# Designing a minibinder for nitrogen regulation protein NR(II)

The target is nitrogen regulation protein NR(II) from Pseudomonadota.

Target sequence: MATGSLPDAGQILNALINSILLVDNDLVIHYANPAAQQLLAQSSRKLFGTPLPELTGYFSLNIEVMRESLEAGQGFTDSEVTLVVDGRAHIMSLTAQRLPDGLILMEMAPMDNQRRLSQEQLQHAQQVAARDLVSRPGP

Starting binder: SPEIRRAFRAALAEFEARRERTRERMRRDGASKQDRDMLETVRPLLRSVASLLDQGGSETVIVILLVAIADLLDDVD

Here is the predicted structure of the unmutated complex.
Amino acid sequence: MATGSLPDAGQILNALINSILLVDNDLVIHYANPAAQQLLAQSSRKLFGTPLPELTGYFSLNIEVMRESLEAGQGFTDSEVTLVVDGRAHIMSLTAQRLPDGLILMEMAPMDNQRRLSQEQLQHAQQVAARDLVSRPGP
Amino acid sequence: SPEIRRAFRAALAEFEARRERTRERMRRDGASKQDRDMLETVRPLLRSVASLLDQGGSETVIVILLVAIADLLDDVD
Repeated sequence: MATGSLPDAGQILNALINSILLVDNDLVIHYANPAAQQLLAQSSRKLFGTPLPELTGYFSLNIEVMRESLEAGQGFTDSEVTLVVDGRAHIMSLTAQRLPDGLILMEMAPMDNQRRLSQEQLQHAQQVAARDLVSRPGP
Repeated sequence: SPEIRRAFRAALAEFEARRERTRERMRRDGASKQDRDMLETVRPLLRSVASLLDQGGSETVIVILLVAIADLLDDVD
């Protein structure tokens, strides 16, 4: 069996396919890789210095739970977060970890074909729910 | 890994070159404050890579950070 002491090409490629963000404690973006730029529909220069929640219509991340885990020196994982950008819902797996110099490394993994189909069904349900909300006065 | 350490040293050299270019551009043209701020993001990332290398940290994280450093340096004019 080959030794696994170095990342193989598949691991490197997956790390480049995933949306990578480096954020500070206020979720202000310091870096977004090309996949993250595509997900957030903005260039890296527009993203730099912008708080991540300002870029989304909805983001299911429980920020306080994440902060608590990171403050305890632990990684954080949520296997299913929903992120809405430009009216489109994305269902992602998210991990976060604190780096030695204090930034947070966030990684969001894309969906496969089966999960992408489920995401499209959820997006349709969200669009229907949004139409109901617009058609009726809220509380 | 000798390949990762070589990549780290190359990233350090590129950071210093880009920092000096950006500093000169700021003196001459009033270069973007954002370019300076992006370079100041790179410095702590380089420190994080050094720390992870010394502690035997995750090579996957180190590679992600080195790619991020390269991307940030390429964005700086």

All structures here, and all verdicts on whether a replacement helps, harms or maintains binding, are computed rather than measured.

## Trial 1

What happens when the binder takes Gln34 to Ala, Leu45 to Val and Ile64 to Lys? Gln34 touches target Arg45 and Phe48, Leu45 meets target Leu22, and Ile64 nestles among target Ala15, Ile20 and Leu105.

By the model, this variant is far less likely to bind than the starting design, which remains the current lead. No reliable binding arrangement emerges. Burying a charged lysine in a nonpolar patch is a plausible cause, though the replacements are not tested separately.

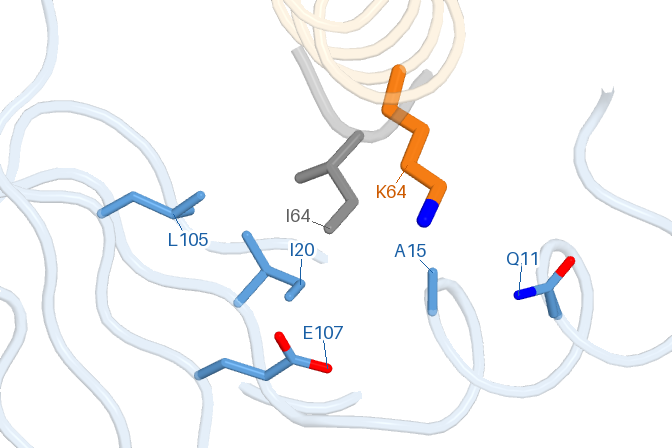
Ile64 to Lys is overlaid on the earlier pose, with the old side chain gray, the new one orange, and target residues including Ala15, Ile20 and Leu105 blue. Throughout, dashed lines are the polar contacts of just the one model drawn; the discussion ignores those that don't recur across predictions.

## Trial 2

How does the binder fare with Leu52 to Phe in helix 2 and Glu59 to Arg in helix 3? The original residues rest against target Pro100 and Pro7, respectively.

The model finds it less likely to bind. Phe52 reaches target Leu99 as well as Pro100, but Arg59 has no lasting partner. The lost contact or the charge reversal may outweigh anything the ring adds.

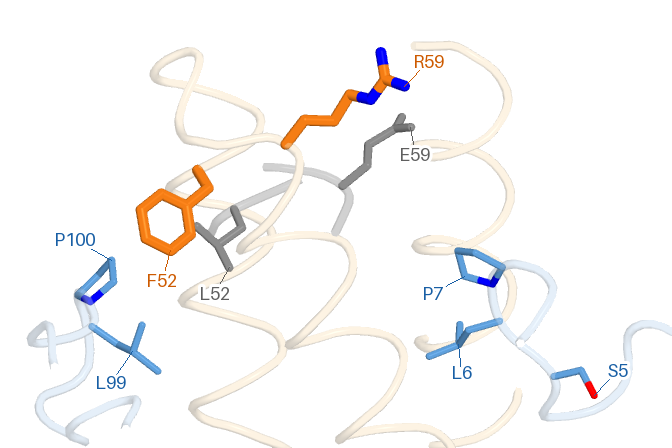
Leu52 to Phe and Glu59 to Arg appear with target Pro7, Leu99 and Pro100.

## Trial 3

What comes of Thr60 to Met and Ala68 to Tyr, both in binder helix 3? Thr60 only grazes target Gln11, while Ala68 lies against target Tyr31.

Binding becomes much less likely in the model. The binder sits differently, with Met60 against target Leu16 and Tyr68 touching target Leu22 and Tyr31 while hydrogen bonding to His30. The larger side chains may gain these contacts by forcing a poorer overall fit.

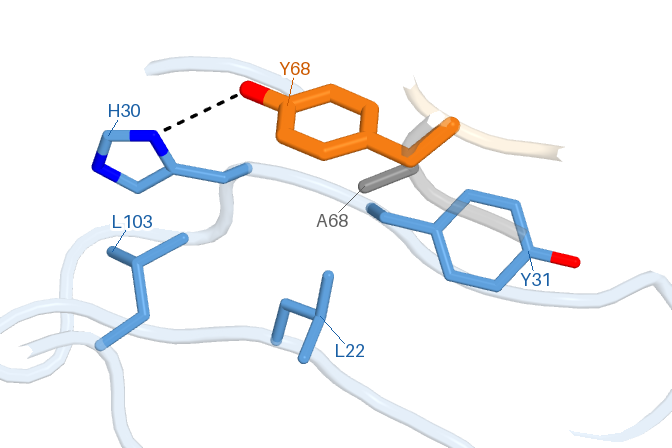
Ala68 to Tyr is shown near target Leu22, His30 and Tyr31, with the old binder overlaid on the new pose.

## Trial 4

What if the binder combines Glu59 to Lys, at its contact with target Pro7, and Ala68 to Leu, at its contact with target Tyr31?

This pair is predicted to be far less likely to bind, and its placement is uncertain. Leucine may crowd a space suited to alanine's methyl group, although the charge reversal could contribute.

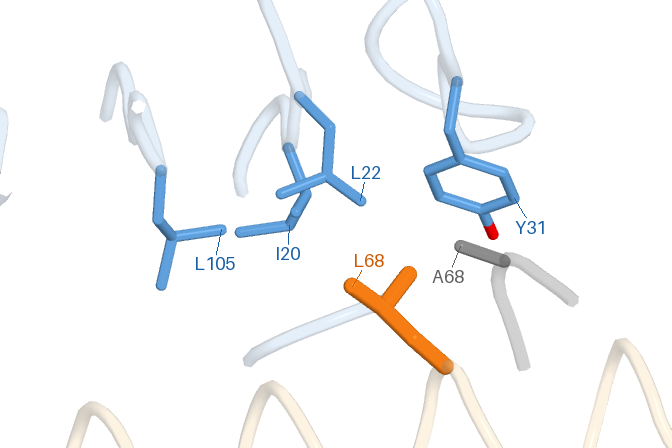
Ala68 to Leu is drawn with target Ile20, Leu22, Tyr31 and Leu105.

## Trial 5

What do Ser1 to Asp and Ser48 to Lys do to the binder? Ser1 has no regular target partner, whereas Ser48, in helix 2, touches target Pro100 and hydrogen bonds to the backbone and side chain of Asp101.

They leave it far less likely to bind, by the model, with no dependable placement. Lysine might seem a natural partner for aspartate, but it is probably too long to reproduce serine's close hydrogen bonds.

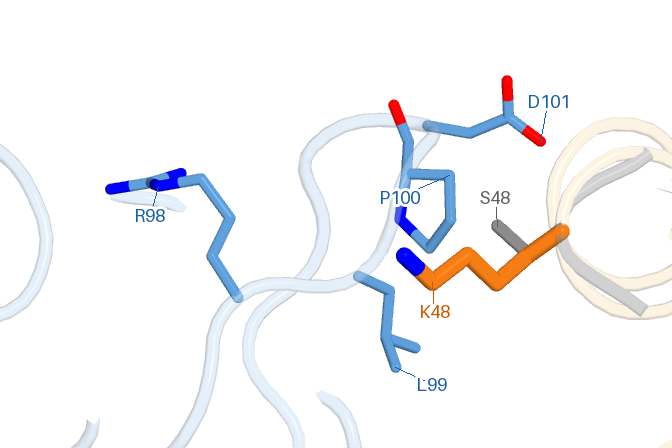
Ser48 to Lys is overlaid on the earlier pose beside target Pro100 and Asp101.

## Trial 6

How does binder helix 3 respond to Val61 to Phe with Ala68 to Leu? Val61 leans on target Leu105, and Ala68 on target Tyr31.

The modelled likelihood of binding falls sharply, and no trustworthy complex results. Added bulk at both positions may hold the helix away from the target's strands.

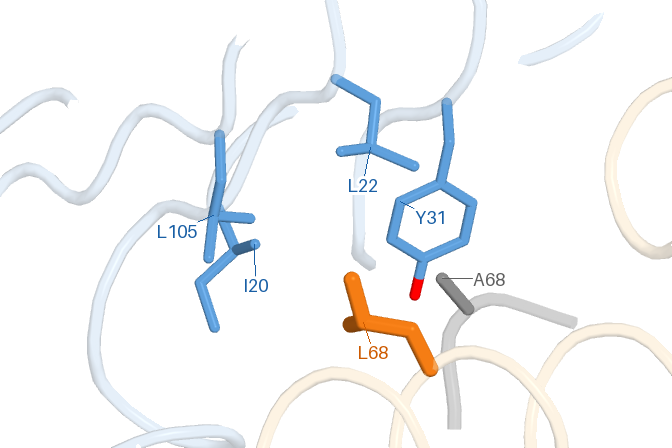
Target Ile20, Leu22, Tyr31 and Leu105 accompany the binder's Ala68 to Leu.

## Trial 7

What follows from Gln34 to Glu, Asp35 to Pro and Val63 to Lys? Binder Gln34 hydrogen bonds to target Arg45, binder Asp35 forms a salt bridge with that arginine, and binder Val63 touches target Ile12.

The model rates the variant about as likely to bind, so the current lead stays. The binder shifts, none of the new residues holds a contact, and its Asp75 loses a hydrogen bond to target Ser44. The contacts do not explain why these losses are tolerated.

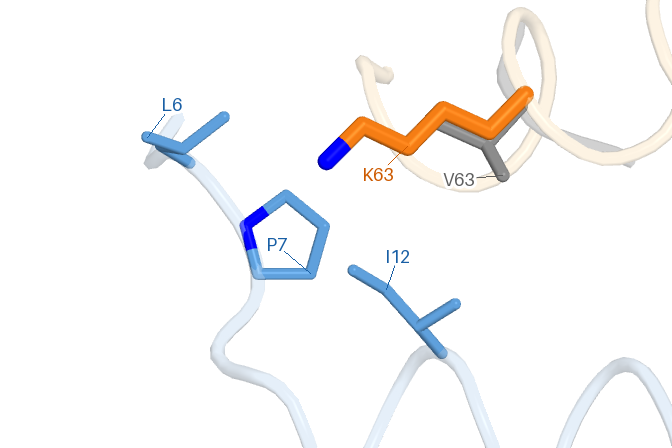
Val63 to Lys appears with target Leu6, Pro7 and Ile12.

## Trial 8

Where do Gln34 to Met and Ala68 to Leu leave the binder? Gln34 engages target Arg45 and Phe48, and Ala68 faces target Tyr31.

It is much less likely to bind, according to the model. Met34 finds no stable partner, while Leu68 reaches target Ile20, Leu22 and Tyr31. The binder moves, and its Thr41, Leu65 and Asp71 lose their packing against target His30, Leu22 and Tyr31, respectively. Leucine may be acting as a wedge.

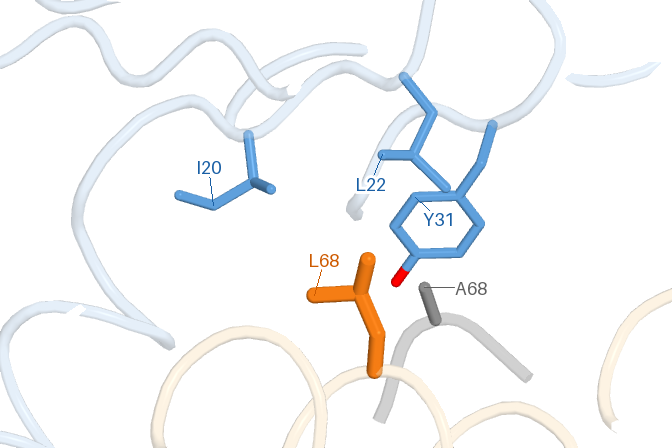
Ala68 to Leu is shown against target Ile20, Leu22 and Tyr31.

## Trial 9

What is the effect of Asp71 to Pro and Asp77 to Glu? Binder Asp71, in helix 3, lies against target Tyr31 and hydrogen bonds to it, while the binder's terminal Asp77 just brushes target Arg45.

Predicted binding becomes far less likely, with no clear docking position. Proline cannot supply that hydrogen bond and tends to disrupt helices, making it the likelier cause.

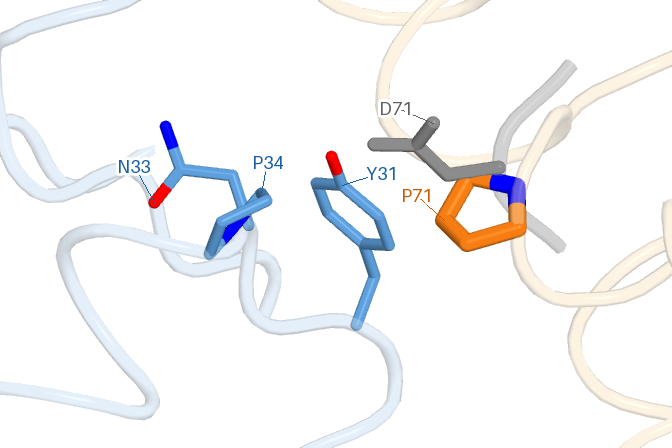
Asp71 to Pro is overlaid on the earlier pose near target Tyr31, Asn33 and Pro34.

## Trial 10

What about Asp35 to Leu, Leu45 to Phe and Ala68 to Met? These binder positions contact target Arg45, Leu22 and Tyr31, respectively.

The model judges binding far less likely and cannot settle on an arrangement. Leucine cannot keep aspartate's salt bridge, and the other two replacements may overfill the nonpolar center of the interface.

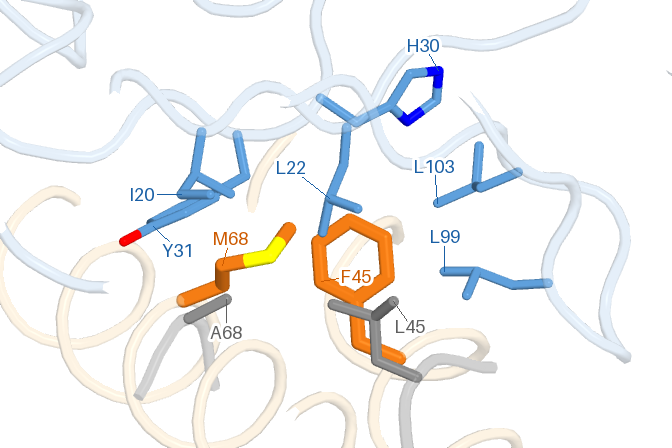
Leu45 to Phe and Ala68 to Met are overlaid on the earlier pose with target Leu22, His30 and Tyr31.

## Trial 11

Does anything change with Ser1 to Asn and Leu65 to Ser? Binder Ser1 makes no lasting contact, while binder Leu65, in helix 3, fits against target Leu22 and Leu99.

The variant is far less likely to bind, by the model. Asn1 stays free, and Ser65 only skims target Leu99. The binder shifts, parting its Val61 from target Leu105 and breaking its Asp75 hydrogen bond to target Ser44. Serine is probably too small and polar for this greasy patch.

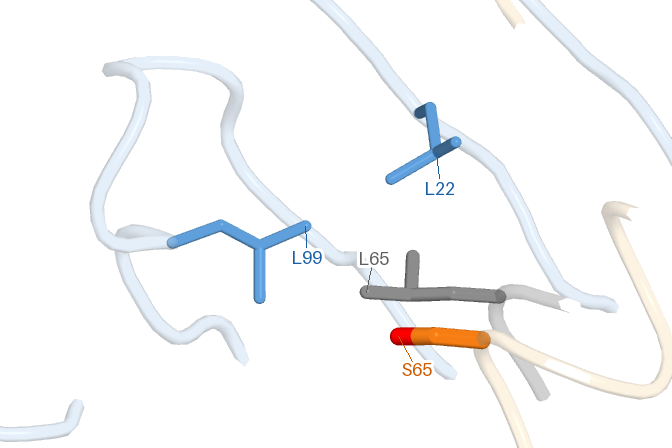
Leu65 to Ser is drawn with target Leu22 and Leu99.

## Trial 12

How do Gln34 to Glu, Ser48 to Met and Ala68 to Met act together? The first two binder positions hydrogen bond to target Arg45 and Asp101, respectively, and the third touches target Tyr31.

They make binding much less likely in the model. Glu34 disengages, Met48 touches target Leu99, Pro100 and Asp101 without hydrogen bonds, and Met68 meets target Leu22 and Tyr31. The shifted binder gains contacts near the target's N-terminus but loses others along its own helix 2, perhaps because the methionines need more room.

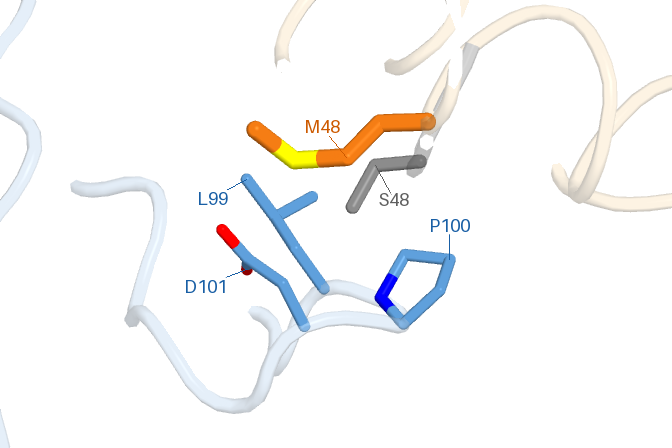
Ser48 to Met appears beside target Leu99, Pro100 and Asp101.

## Trial 13

What results from Arg6 to Ala and Asp75 to Glu? Binder Arg6, in helix 1, has no consistent target contact. Binder Asp75, in helix 3, hydrogen bonds to target Ser44 and has a backbone hydrogen bond with target Arg45.

The design is more likely to bind, by the model, and becomes the current lead. Glu75 keeps those bonds and adds a salt bridge to target Arg45, while Ala6 stays out of contact. Glutamate's extra reach plausibly helps, though alanine may also steady helix 1.

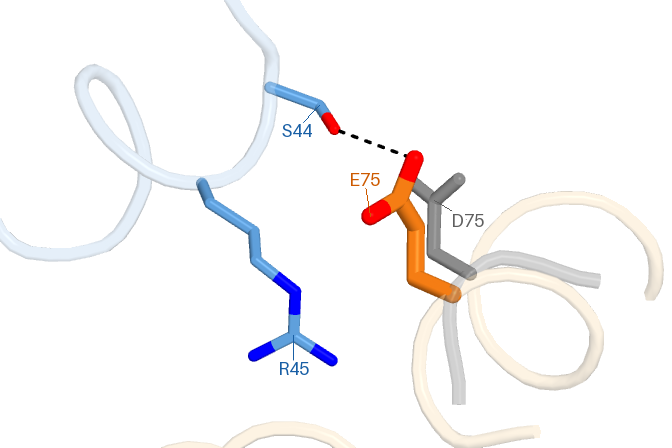
Asp75 to Glu is shown with target Ser44 and Arg45.

## Trial 14

How does the new lead respond to Glu14 to Arg, Pro44 to Ala and Val61 to Thr? Its Glu14 has no regular target partner, its Pro44 touches target Asp101, and its Val61 meets target Leu105.

The predicted chance of binding is about unchanged, and the replacements are not kept. Arg14 remains free, Ala44 still touches target Asp101, and Thr61 hydrogen bonds to target Gln97. Trading packing for a polar bond may be an even exchange, although contacts gained elsewhere bring no evident benefit either.

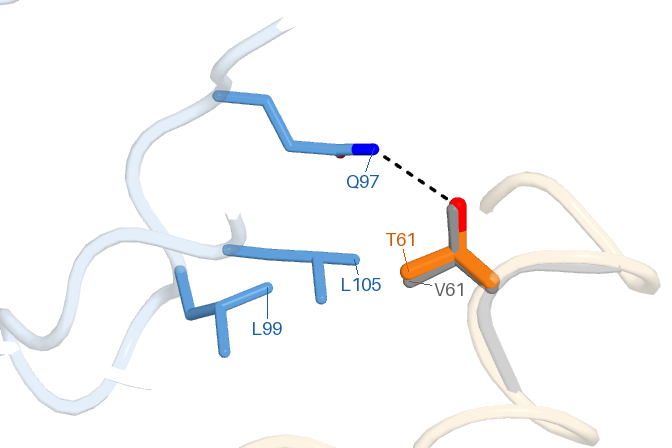
Val61 to Thr is drawn with target Gln97, Leu99 and Leu105.

## Trial 15

What happens with Ser32 to Gly and Ala68 to Ile? Ser32, in a binder loop, grazes target Arg45, and Ala68 rests on target Tyr31.

The model makes this variant less likely to bind than the current lead. Gly32 holds no contact, and Ile68 spreads across target Ile20, Leu22 and Tyr31. Binder Val61 and Leu65 lose some packing, and binder Glu75 loses its salt bridge. Crowding or a looser loop could be responsible.

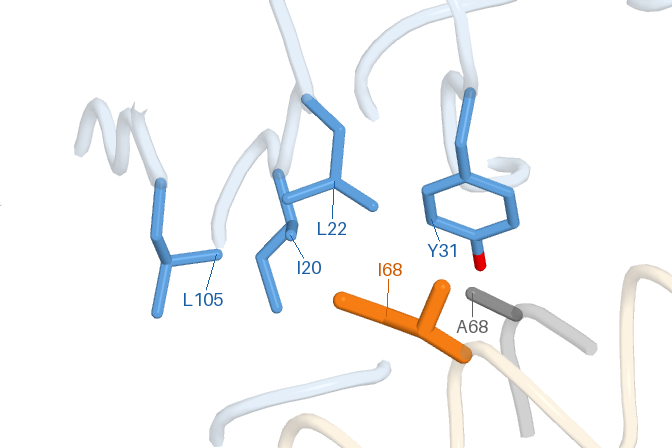
Ala68 to Ile appears with target Ile20, Leu22, Tyr31 and Leu105.

## Trial 16

What if Ala68 to Ile, facing target Tyr31, comes instead with Gln34 to Asn, at the binder's contact with target Arg45 and Phe48?

Binding is about equally likely by the model, and the current lead stands. Asn34 scarcely reaches those partners. Ile68 again meets target Ile20, Leu22 and Tyr31, while binder Val61, Ile64 and Leu65 give up some packing. Isoleucine can evidently be tolerated here, perhaps because its contacts offset those it displaces.

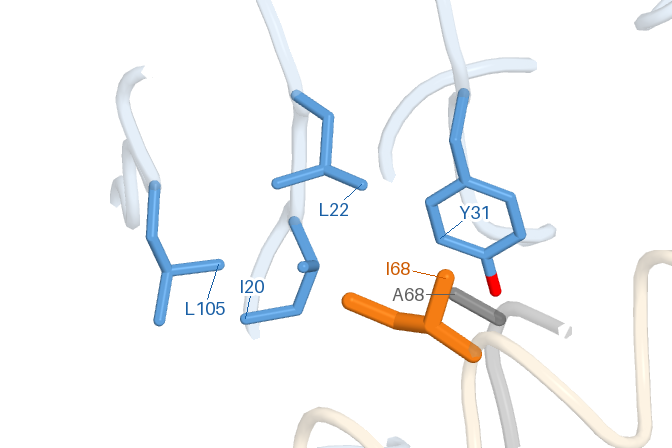
Target Ile20, Leu22, Tyr31 and Leu105 are drawn around the binder's Ala68 to Ile.

## Trial 17

How do Glu14 to Arg and Val61 to Thr fare alongside Asp77 to Ser? Of these binder positions, only Val61 has a lasting contact, with target Leu105.

The model favors this design as more likely to bind, making it the current lead. The binder shifts, its Thr61 hydrogen bonds to target Gln97, and its Thr41 to target His30. Arg14 and Ser77 stay unengaged. Both bonds also appear in trial 14, so the difference may lie in keeping binder Pro44 or removing the terminal aspartate.

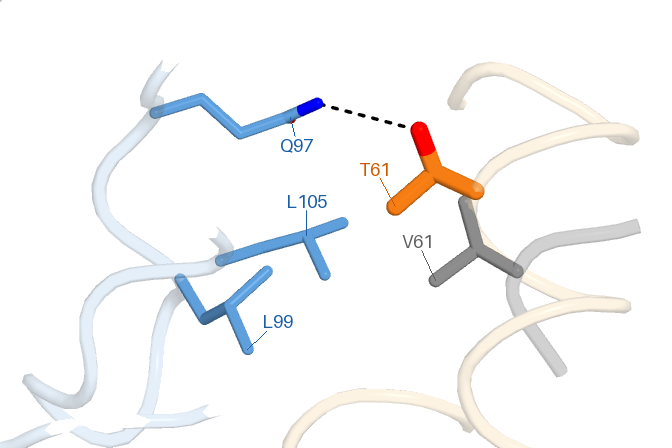
Val61 to Thr is shown beside target Gln97, Leu99 and Leu105.

## Trial 18

What do Ser32 to Pro and Arg43 to Glu bring? Binder Ser32 lightly brushes target Arg45, and binder Arg43, in helix 2, has no stable target partner.

Binding is more likely, by the model, and this becomes the current lead. Neither new residue holds a target contact, but the binder shifts: its Met38 and Glu75 settle against target Arg45, and its Thr41 loses the bond to target His30. Direct contacts at the replaced positions offer no explanation, so a stiffer loop or altered surface charge may matter.

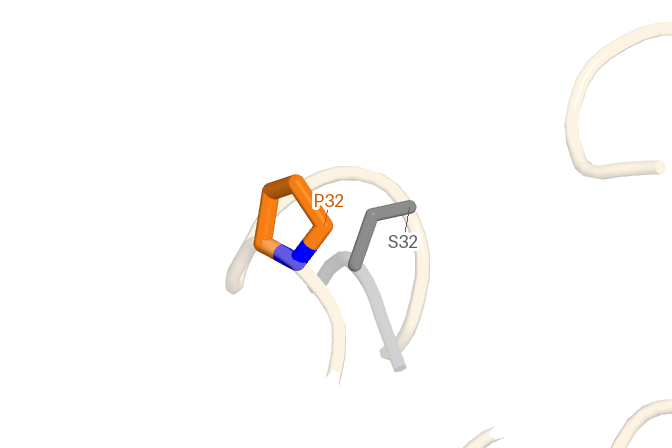
Ser32 to Pro is shown with the old binder overlaid on the new pose and no target residue near enough to draw.

## What does this target want from a binder?

The best design comes from trial 18 and is predicted to be far more likely to bind than the start. It carries Arg6 to Ala, Glu14 to Arg, Ser32 to Pro, Arg43 to Glu, Val61 to Thr, Asp75 to Glu and Asp77 to Ser.

Final binder: SPEIRAAFRAALARFEARRERTRERMRRDGAPKQDRDMLETVEPLLRSVASLLDQGGSETTIVILLVAIADLLDEVS

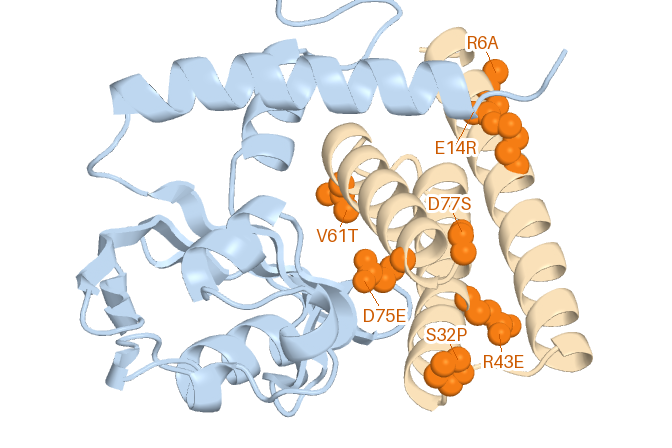
The final complex shows the target in pale blue and the binder in pale orange, with side chains that differ from the start as orange spheres.

The predictions favor a closely fitted nonpolar center, with binder Leu45, Ile64 and Leu65 covering target Ile20, Leu22, Leu99 and Leu105. Against target Tyr31, they favor the binder's small Ala68, hydrogen-bonding Asp71 and nonpolar Leu72.

Around that center, they favor polar side chains of suitable reach: binder Ser48 for target Asp101, and binder Glu75 for target Ser44 and Arg45. Binder Thr61 suits target Gln97, though its benefit is never isolated. Binder Gln34 and Asp35 also engage target Arg45 but appear more replaceable.

The predictions disfavor binders with a charge at position 64, a small polar residue at 65, a long side chain at 48, a positive residue at 59 or proline at 71. At 68, every variant with leucine, methionine or tyrosine fares far worse, and those with isoleucine at best break even. Because the replacements always come in groups, each of these preferences remains an inference.